The target is a contact-dependent growth inhibition system immunity protein from Hymenobacter, possibly one domain of it, with this sequence: MSFQELYPRLWNFFCAYFPDADFDNLTDEAVVARYKADARASEVDRAVAELDRLLADAAQWETAADDANRYFETPAEMRQWLLMVRKELTGSAPPLT
The starting binder, a 91-residue minibinder, is the first current lead: SEAVRREIEEYLAEIPIEIEALEAAVEKLTGEIAEEYRAAIEEVKAKHEEHAAEYEAGGLTPAELESLKDKVYIVLMEVVQALRRVERALQ

Predicted starting complex, target first:
């Protein structure tokens, strides 16, 4: 299945928000804030649930980064970026388990 | 599962509204790009009709309803993203 089919909320969020913000000189944190302001609260909750699944699904990370027009040299950098996105969406640290 | 059904119904109702907005915006474009958007609109209309019929036929399991919700959400977001792109092009 495609990234869009597996992670539809993240597909929309990453494709629609991060590439346009590059032209606006926004930080990635500001991009997440823009998404939260635009999206329904229920869709933000679903995006967080998808993000938790994506964090355990490293095979899809290259596609996710490509959709956001981001490049990460290592999986650790990508993981830190995903954790930043999750933190900004929820306003809290990710669960330890 | 009633929450999932409500969401599907909301998305299905929003799609034609967004398509109408997209059609109006595309009428202001010219050339090959306008024709490409018109073709994409016809594809989205077909997906919308298919998903609406699938929903109205009933008999879906909870897992199938979740899958349909995601499919309908994708169609809605494709239209919304296209509308944003056309509106930006018209500025």
């Amino acid at each position: 299945m495609s990234f869009q089919e597996l992670y539809p909320r993240l597909w929309n969020f990453f494709c629609a928000y991060f590439p346009d913000a590059d032209f606006d000189n926004l930080t990635d944190e500001a991009v997440v804030a823009r998404y939260k302001a635009d999206a329904r609260a229920s869709e933000v909750d679903r995006a967080v649930a998808e993000l938790d699944r994506l964090l355990a699904d490293a095979a899809q990370w290259e596609t996710a980064a490509d959709d956001a027009n981001r490049y990460f040299e290592t999986p650790a950098e990508m993981r830190q970026w995903l954790l930043m996105v999750r933190k900004e969406l929820t306003g809290s640290a990710p669960p330890l388990t | 599962s009633e929450a999932v059904r409500r969401e599907i119904e909301e998305y299905l109702a929003e799609i034609p509204i967004e398509i109408e907005a997209l059609e109006a915006a595309v009428e202001k474009l010219t050339g090959e790009i306008a024709e490409e958007y018109r073709a994409a609109i016809e594809e989205v209309k077909a997906k919308h009709e298919e998903h609406a019929a699938e929903y109205e036929a009933g008999g879906l399991t909870p897992a199938e309803l979740e899958s349909l919700k995601d499919k309908v959400y994708i169609v809605l977001m494709e239209v919304v993203q296209a509308l944003r792109r056309v509106e930006r092009a018209l500025q």
Structures and binding outcomes alike are computed here, not measured; they are plausible, but they remain predictions.

Q: Does I74T, on the binder's helix 3, weaken binding?

A: Yes, it does, and the predicted loss is large. In the current lead, I74 lies against Q4, P8 and W11 of the target. With T74 the model no longer places the binder reliably. Threonine is smaller and more polar than isoleucine, which probably leaves that largely greasy contact poorly filled. The lead stays as it was.

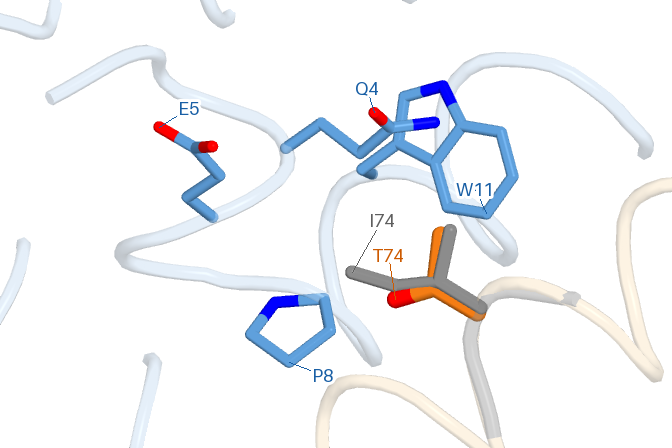
Close-up of I74T near target residues Q4, E5, P8 and W11, with the old side chain gray, the new one orange and the target blue, the variant laid onto the earlier design's pose. Only one of the repeated predictions is pictured each time, with dashes for its possible hydrogen bonds; the text follows the consensus of the predictions, so the two can differ.

Q: Can you tell me whether D70N, Q81R and R84S, all on helix 3, together improve or worsen binding to the target?

A: They worsen it, by a wide margin in the prediction. Before the change, D70 forms a salt bridge with the target's R9 and touches P8, Q81 hydrogen-bonds to N12 and rests on W11 and A16, and R84 reaches Y17 and D38. Afterwards no dependable pose remains. Two of the substitutions remove a charge that was paired with the target, a likely cost, but the trio cannot be untangled here. None is kept.

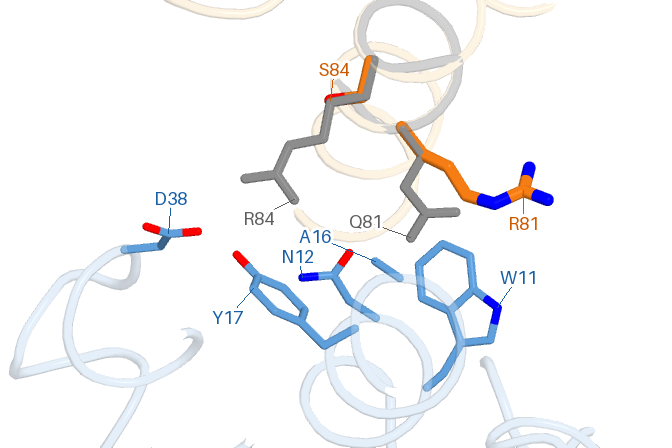
Close-up of Q81R and R84S with target residues W11, N12, A16, Y17 and D38, the variant laid onto the earlier design's pose.

Q: If the binder carried E10A on helix 1 with Y73F and E78Q on helix 3, would its binding to the target get stronger?

A: No, it would weaken instead, and severely, according to the model. E10 pairs with the target's R40, Y73 hydrogen-bonds to N12 while covering P8, R9 and E43, and E78 hydrogen-bonds to Q4 beside W11. The variant gives no trustworthy pose. Alanine has no charge to offer R40, and phenylalanine lacks the hydroxyl of tyrosine, so lost polar contacts are a reasonable suspicion, with the blame unassigned. The lead is unchanged.

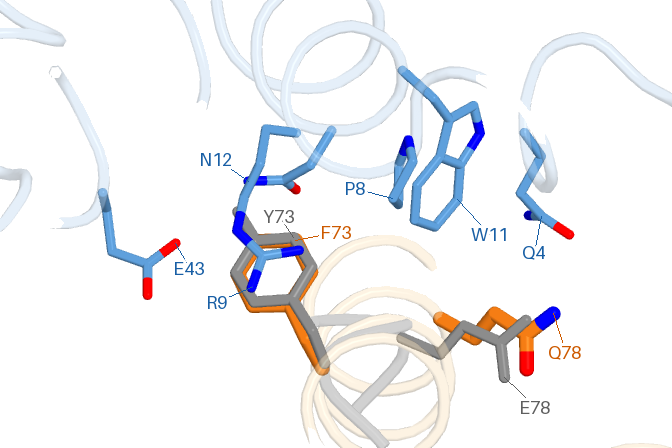
Close-up of Y73F and E78Q with target residues Q4, P8, R9, W11, N12 and E43.

Q: Do K69T, D70E and I74T, three neighbours on helix 3, weaken binding?

A: Yes, they do, and the expected drop is large. K69 sits near R9 and R46 of the target, positive beside positive, so removing its charge looks sensible on paper. D70 holds R9, and I74 covers Q4, P8 and W11. The combination has no reliable pose. I74T alone has already brought a large predicted loss, so it may account for this one; the effects of K69T and D70E stay hidden. The lead carries on without them.

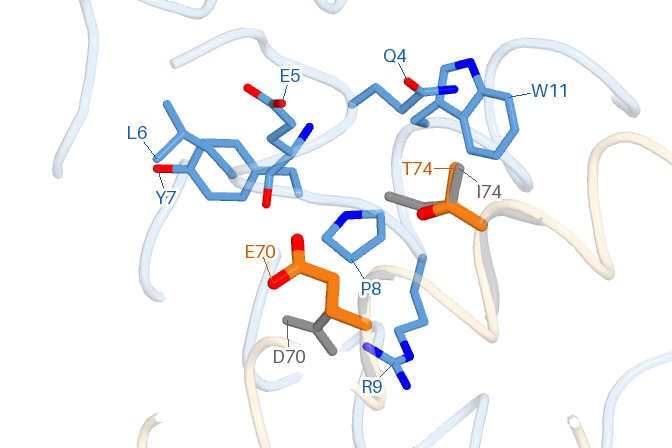
Close-up of I74T and D70E with target residues Q4, E5, L6, Y7, P8, R9 and W11, the variant laid onto the earlier design's pose.

Q: Can you tell me whether Q81L improves or worsens binding to the target?

A: Worsens it, greatly, in the prediction. Q81, on helix 3, lies against the target's W11 and A16 and hydrogen-bonds to N12. Leucine is similar in size but cannot make that hydrogen bond, and the modelled complex loses its definite arrangement. The likely lesson is that a greasy side chain does not replace a polar one beside N12. The lead keeps Q81.

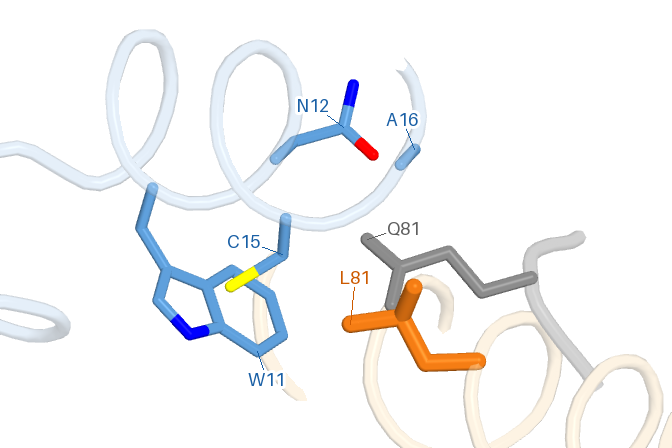
Close-up of Q81L with target residues W11, N12, C15 and A16.

Q: If the binder carried E7Y, on helix 1, would its binding to the target get stronger?

A: No, it would weaken instead, with a large predicted loss. E7 forms a salt bridge with the target's R46, though it also sits uncomfortably near the acidic E43. Tyrosine carries no negative charge for R46, and the pose becomes unreliable. Losing that charge pair probably costs more than easing the repulsion from E43 returns. E7 stays.

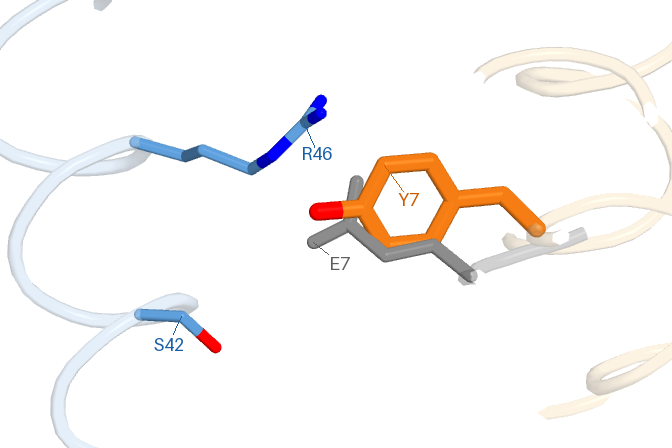
Close-up of E7Y with target residues S42 and R46.

Q: Do E18D on helix 1 and V44W and H51Y on helix 2 weaken binding?

A: No, together they strengthen it, by a plain margin in the model. None of the three positions has a steady contact with the target, before or after. Elsewhere, E14 even loses its salt bridge with R40, and I74 its contact with W11. The contacts therefore do not explain the gain, and nothing shows which substitution matters. All three are carried forward in the new current lead.

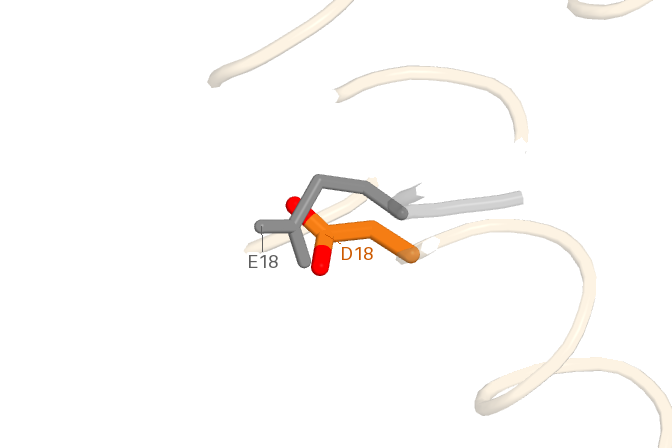
Close-up of E18D, where no target residue is near enough to be drawn.

Q: Can you tell me whether D70G and M77A, both on helix 3, improve or worsen binding to the target?

A: They worsen it, and the computed drop is large. In the lead, D70 touches P8 and pairs with the target's R9, while M77 lies over W11 and N12. Glycine has no side chain to reach R9, and alanine is much smaller than methionine, so both contacts probably shrink or vanish. No firm pose survives, and the two effects cannot be separated. The lead stays put.

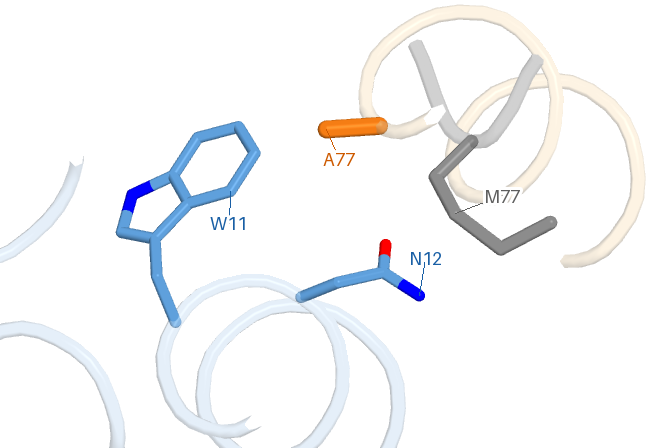
Close-up of M77A with target residues W11 and N12.

Q: If the binder carried E7D on helix 1 and Y73H on helix 3, would its binding to the target get stronger?

A: No, it would weaken instead, by a large predicted amount. E7 now hydrogen-bonds to the target's S42 as well as pairing with R46, and Y73 covers P8, R9, N12 and E43 with a hydrogen bond to N12. Aspartate keeps the charge but is shorter; histidine is smaller than tyrosine. Reduced reach is a fair guess for the lost pose, though either substitution could be responsible. Neither is adopted.

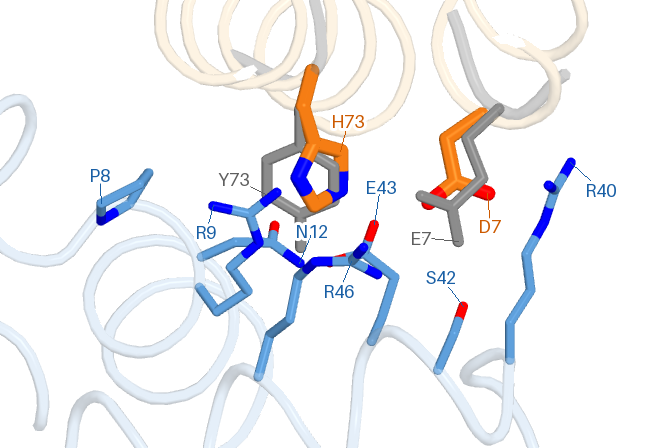
Close-up of Y73H and E7D with target residues P8, R9, N12, R40, S42, E43 and R46, the variant laid onto the earlier design's pose.

Q: Do E14N on helix 1 and D70H and E78P on helix 3 weaken binding?

A: Yes, they do, heavily, as modelled. E14 has no steady target contact in this lead, so the other two sites draw more suspicion: D70 pairs with the target's R9, and E78 hydrogen-bonds to Q4 and rests on W11. Histidine lacks aspartate's negative charge, and proline tends to disrupt a helix. Either could plausibly undo the pose, which is no longer dependable. The lead remains.

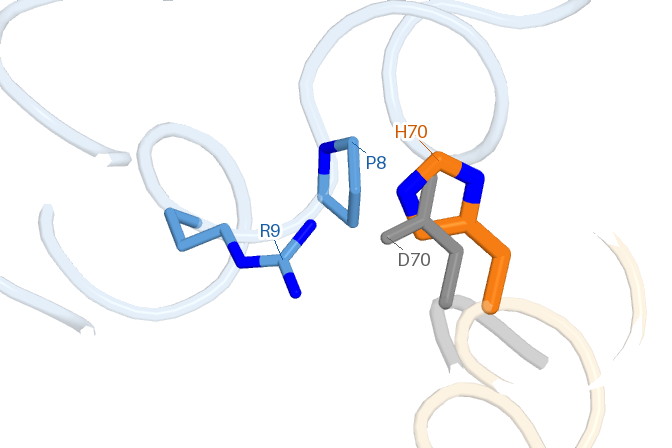
Close-up of D70H with target residues P8 and R9, the variant laid onto the earlier design's pose.

Q: Can you tell me whether D18E and A21K, both on helix 1, improve or worsen binding to the target?

A: Neither; the pair looks neutral in the prediction. D18E restores the starting residue, and neither position touches the target steadily before or after. E14 does regain its salt bridge with the target's R40, yet the outcome hardly moves, which suggests that this extra charge pair adds little here. The substitutions are not carried forward, so the lead retains D18 and A21.

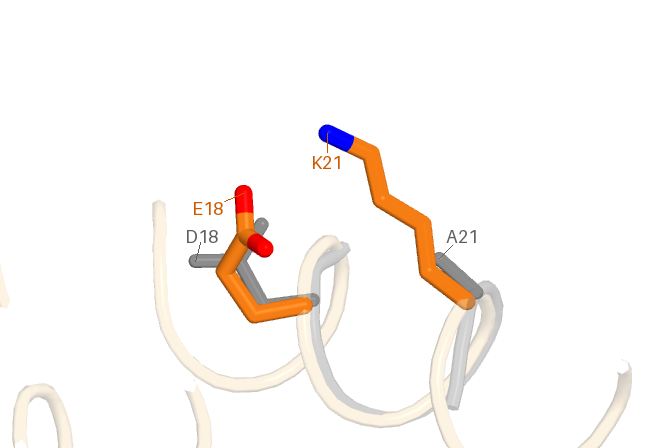
Close-up of D18E and A21K, with no target residue close enough to be drawn.

Q: If the binder carried E7P, would its binding to the target get stronger?

A: No, it would weaken instead, and the predicted loss is large. In the lead, E7 hydrogen-bonds to S42 and pairs with R46 of the target. P7 only grazes R46. Proline has neither a charge nor a polar side chain, so it probably forfeits both interactions, much as tyrosine gives up the charge at this position. The lead keeps its glutamate.

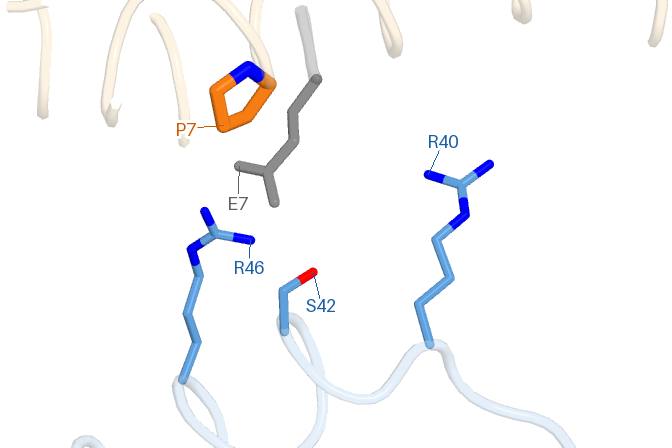
Close-up of E7P with target residues R40, S42 and R46.

Q: Do E10K on helix 1 and E78V and R88S on helix 3 weaken binding?

A: Yes, they do, by a wide computed margin. E10 pairs with the target's R40, E78 hydrogen-bonds to Q4, and R88 pairs with D20. Lysine would set positive against positive at R40, while valine and serine carry no charge at all. Lost electrostatic partners are the probable theme, but three simultaneous changes leave the shares unknown. No reliable pose results, and the lead is untouched.

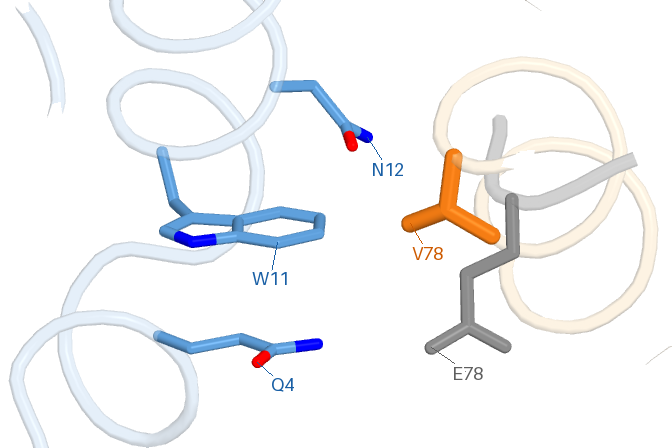
Close-up of E78V with target residues Q4, W11 and N12.

Q: Can you tell me whether V4I on helix 1 and Y73W on helix 3 improve or worsen binding to the target?

A: They worsen it, with a large expected loss. V4 makes only slight contact with the target's R46, whereas Y73 covers P8, R9, N12 and E43 and hydrogen-bonds to N12. Tryptophan is aromatic too, but bulkier and without tyrosine's hydroxyl, so it may not fit the same place. The pose is lost, though V4I cannot be formally cleared. The lead still has V4 and Y73.

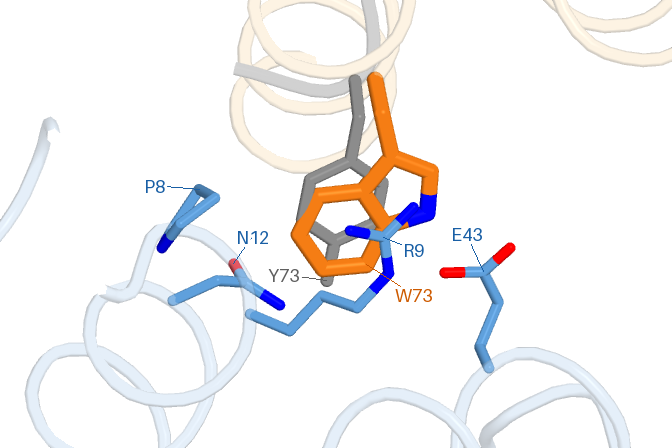
Close-up of Y73W with target residues P8, R9, N12 and E43.

Q: If the binder carried R84Y, on helix 3, would its binding to the target get stronger?

A: No, it would weaken instead, plainly but not drastically in the prediction. R84 makes only light contact with A16, Y17 and D38 of the target in this lead. Y84 gains a hydrogen bond to D20, yet that does not compensate. Perhaps losing a positive charge near the acidic D38 and D20 matters more. R84 is retained.

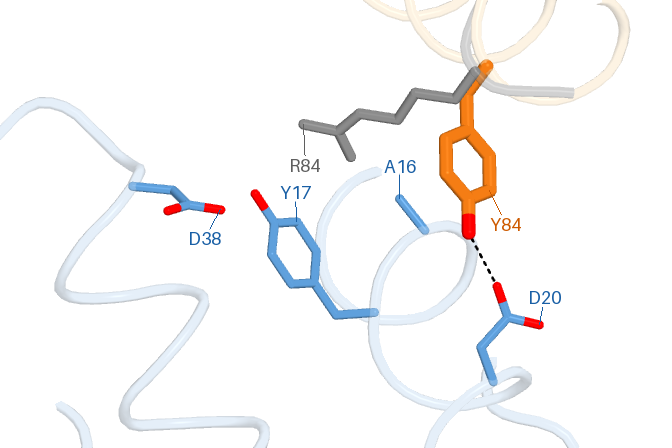
Close-up of R84Y with target residues A16, Y17, D20 and D38.

Q: Does D70N, tried by itself, weaken binding?

A: Yes, it does, and the modelled loss is large. D70 touches P8 and forms a salt bridge with the target's R9. Asparagine is almost the same size but neutral, and the pose is no longer dependable. With size so nearly constant, the missing negative charge is the likeliest reason. D70 remains in the lead.

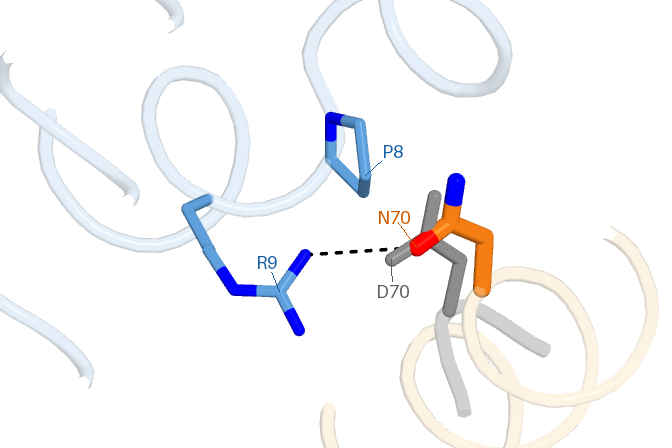
Close-up of D70N with target residues P8 and R9.

Q: Can you tell me whether T61D, in a loop, and K69L, on helix 3, improve or worsen binding to the target?

A: They improve it, and the predicted gain is large. Position 61 has no steady target contact either way. K69 sits against R46 and near R9, both positively charged like itself; L69 merely brushes them. Relief from that repulsion is a plausible reason, although T61D arrives at the same time and its share is unknown. Both substitutions join the current lead.

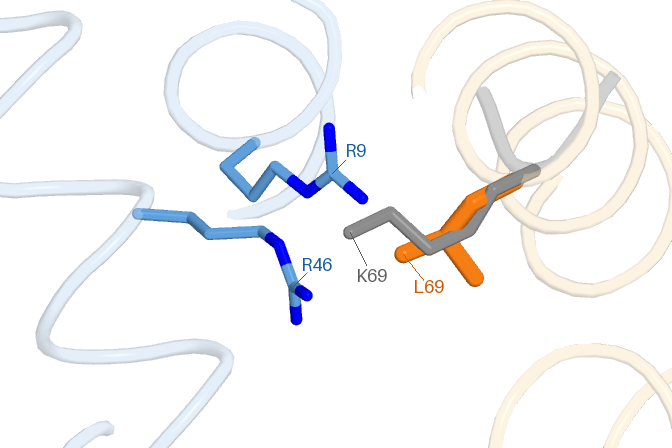
Close-up of K69L with target residues R9 and R46.

Q: If the binder carried I33E, on helix 2, would its binding to the target get stronger?

A: Yes, it would get stronger, by a plain margin in the model. Position 33 has no steady target contact before or after. Elsewhere, E10 now lies against the target's R40, and E7 is no longer crowded by the like-charged E43. Those shifts fit a gain, but how a residue away from the interface would cause them is not clear from the contacts. I33E is carried forward.

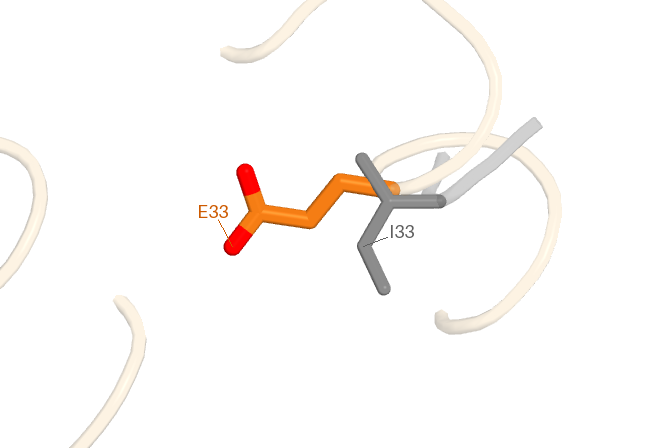
Close-up of I33E, with no target residue near enough to be drawn.

Q: Do D70T and Y73H, both on helix 3, weaken binding?

A: Yes, they do, by a large predicted amount. This time a pose can be described, but it has shifted. T70 still touches P8 and hydrogen-bonds to the target's R9, without the charge of aspartate. H73 keeps R9 and E43 but loses P8 and N12, and M77 loses W11 and N12. A hydrogen bond probably replaces the salt bridge poorly, though the two substitutions are not separated. The lead stands.

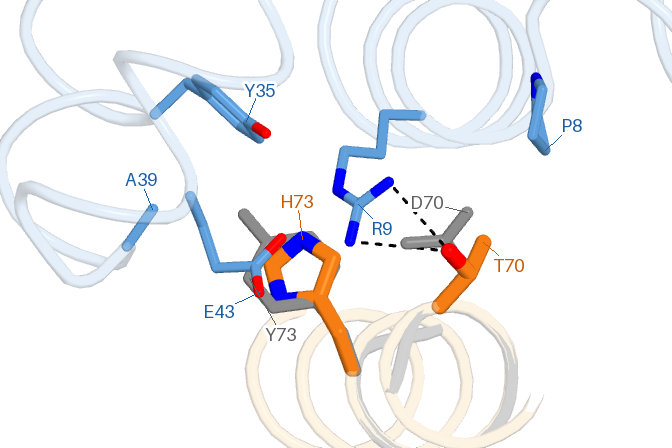
Close-up of Y73H and D70T with target residues P8, R9, Y35, A39 and E43, the old binder laid onto the new pose.

The last lead is therefore the overall best, predicted to bind far better than the starting design. It carries E18D, I33E, V44W, H51Y, T61D and K69L: SEAVRREIEEYLAEIPIDIEALEAAVEKLTGEEAEEYRAAIEEWKAKHEEYAAEYEAGGLDPAELESLLDKVYIVLMEVVQALRRVERALQ

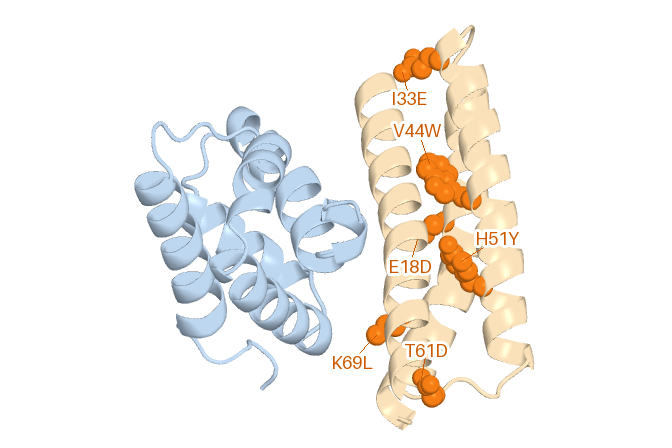
The whole final complex, with the target pale blue, the binder pale orange and the side chains that differ from the start shown as orange spheres.

Q: So what does this target want from a binder?

A: The predictions favor two helices with well-placed charges around a partly greasy centre. On helix 1, position 7 wants glutamate for S42 and R46 of the target: tyrosine and proline each fail alone. An acid at position 10 suits R40, though its replacements were only tried in company.

On helix 3, position 70 wants aspartate for R9; even the close mimic asparagine brings a large predicted loss. Position 74 wants a greasy side chain such as isoleucine against P8, and position 81 wants glutamine, which can hydrogen-bond to N12 where leucine cannot. Position 84 favors arginine over tyrosine. Tyrosine at 73, methionine at 77, glutamate at 78 and arginine at 88 also look worth keeping, but more tentatively, because their replacements always came with other changes.

What should be avoided is positive charge facing R9 and R46: K69L fits that advice, though T61D came with it. Positions away from the interface remain open to change, as I33E shows, but the contacts offer little guidance on which changes there will help.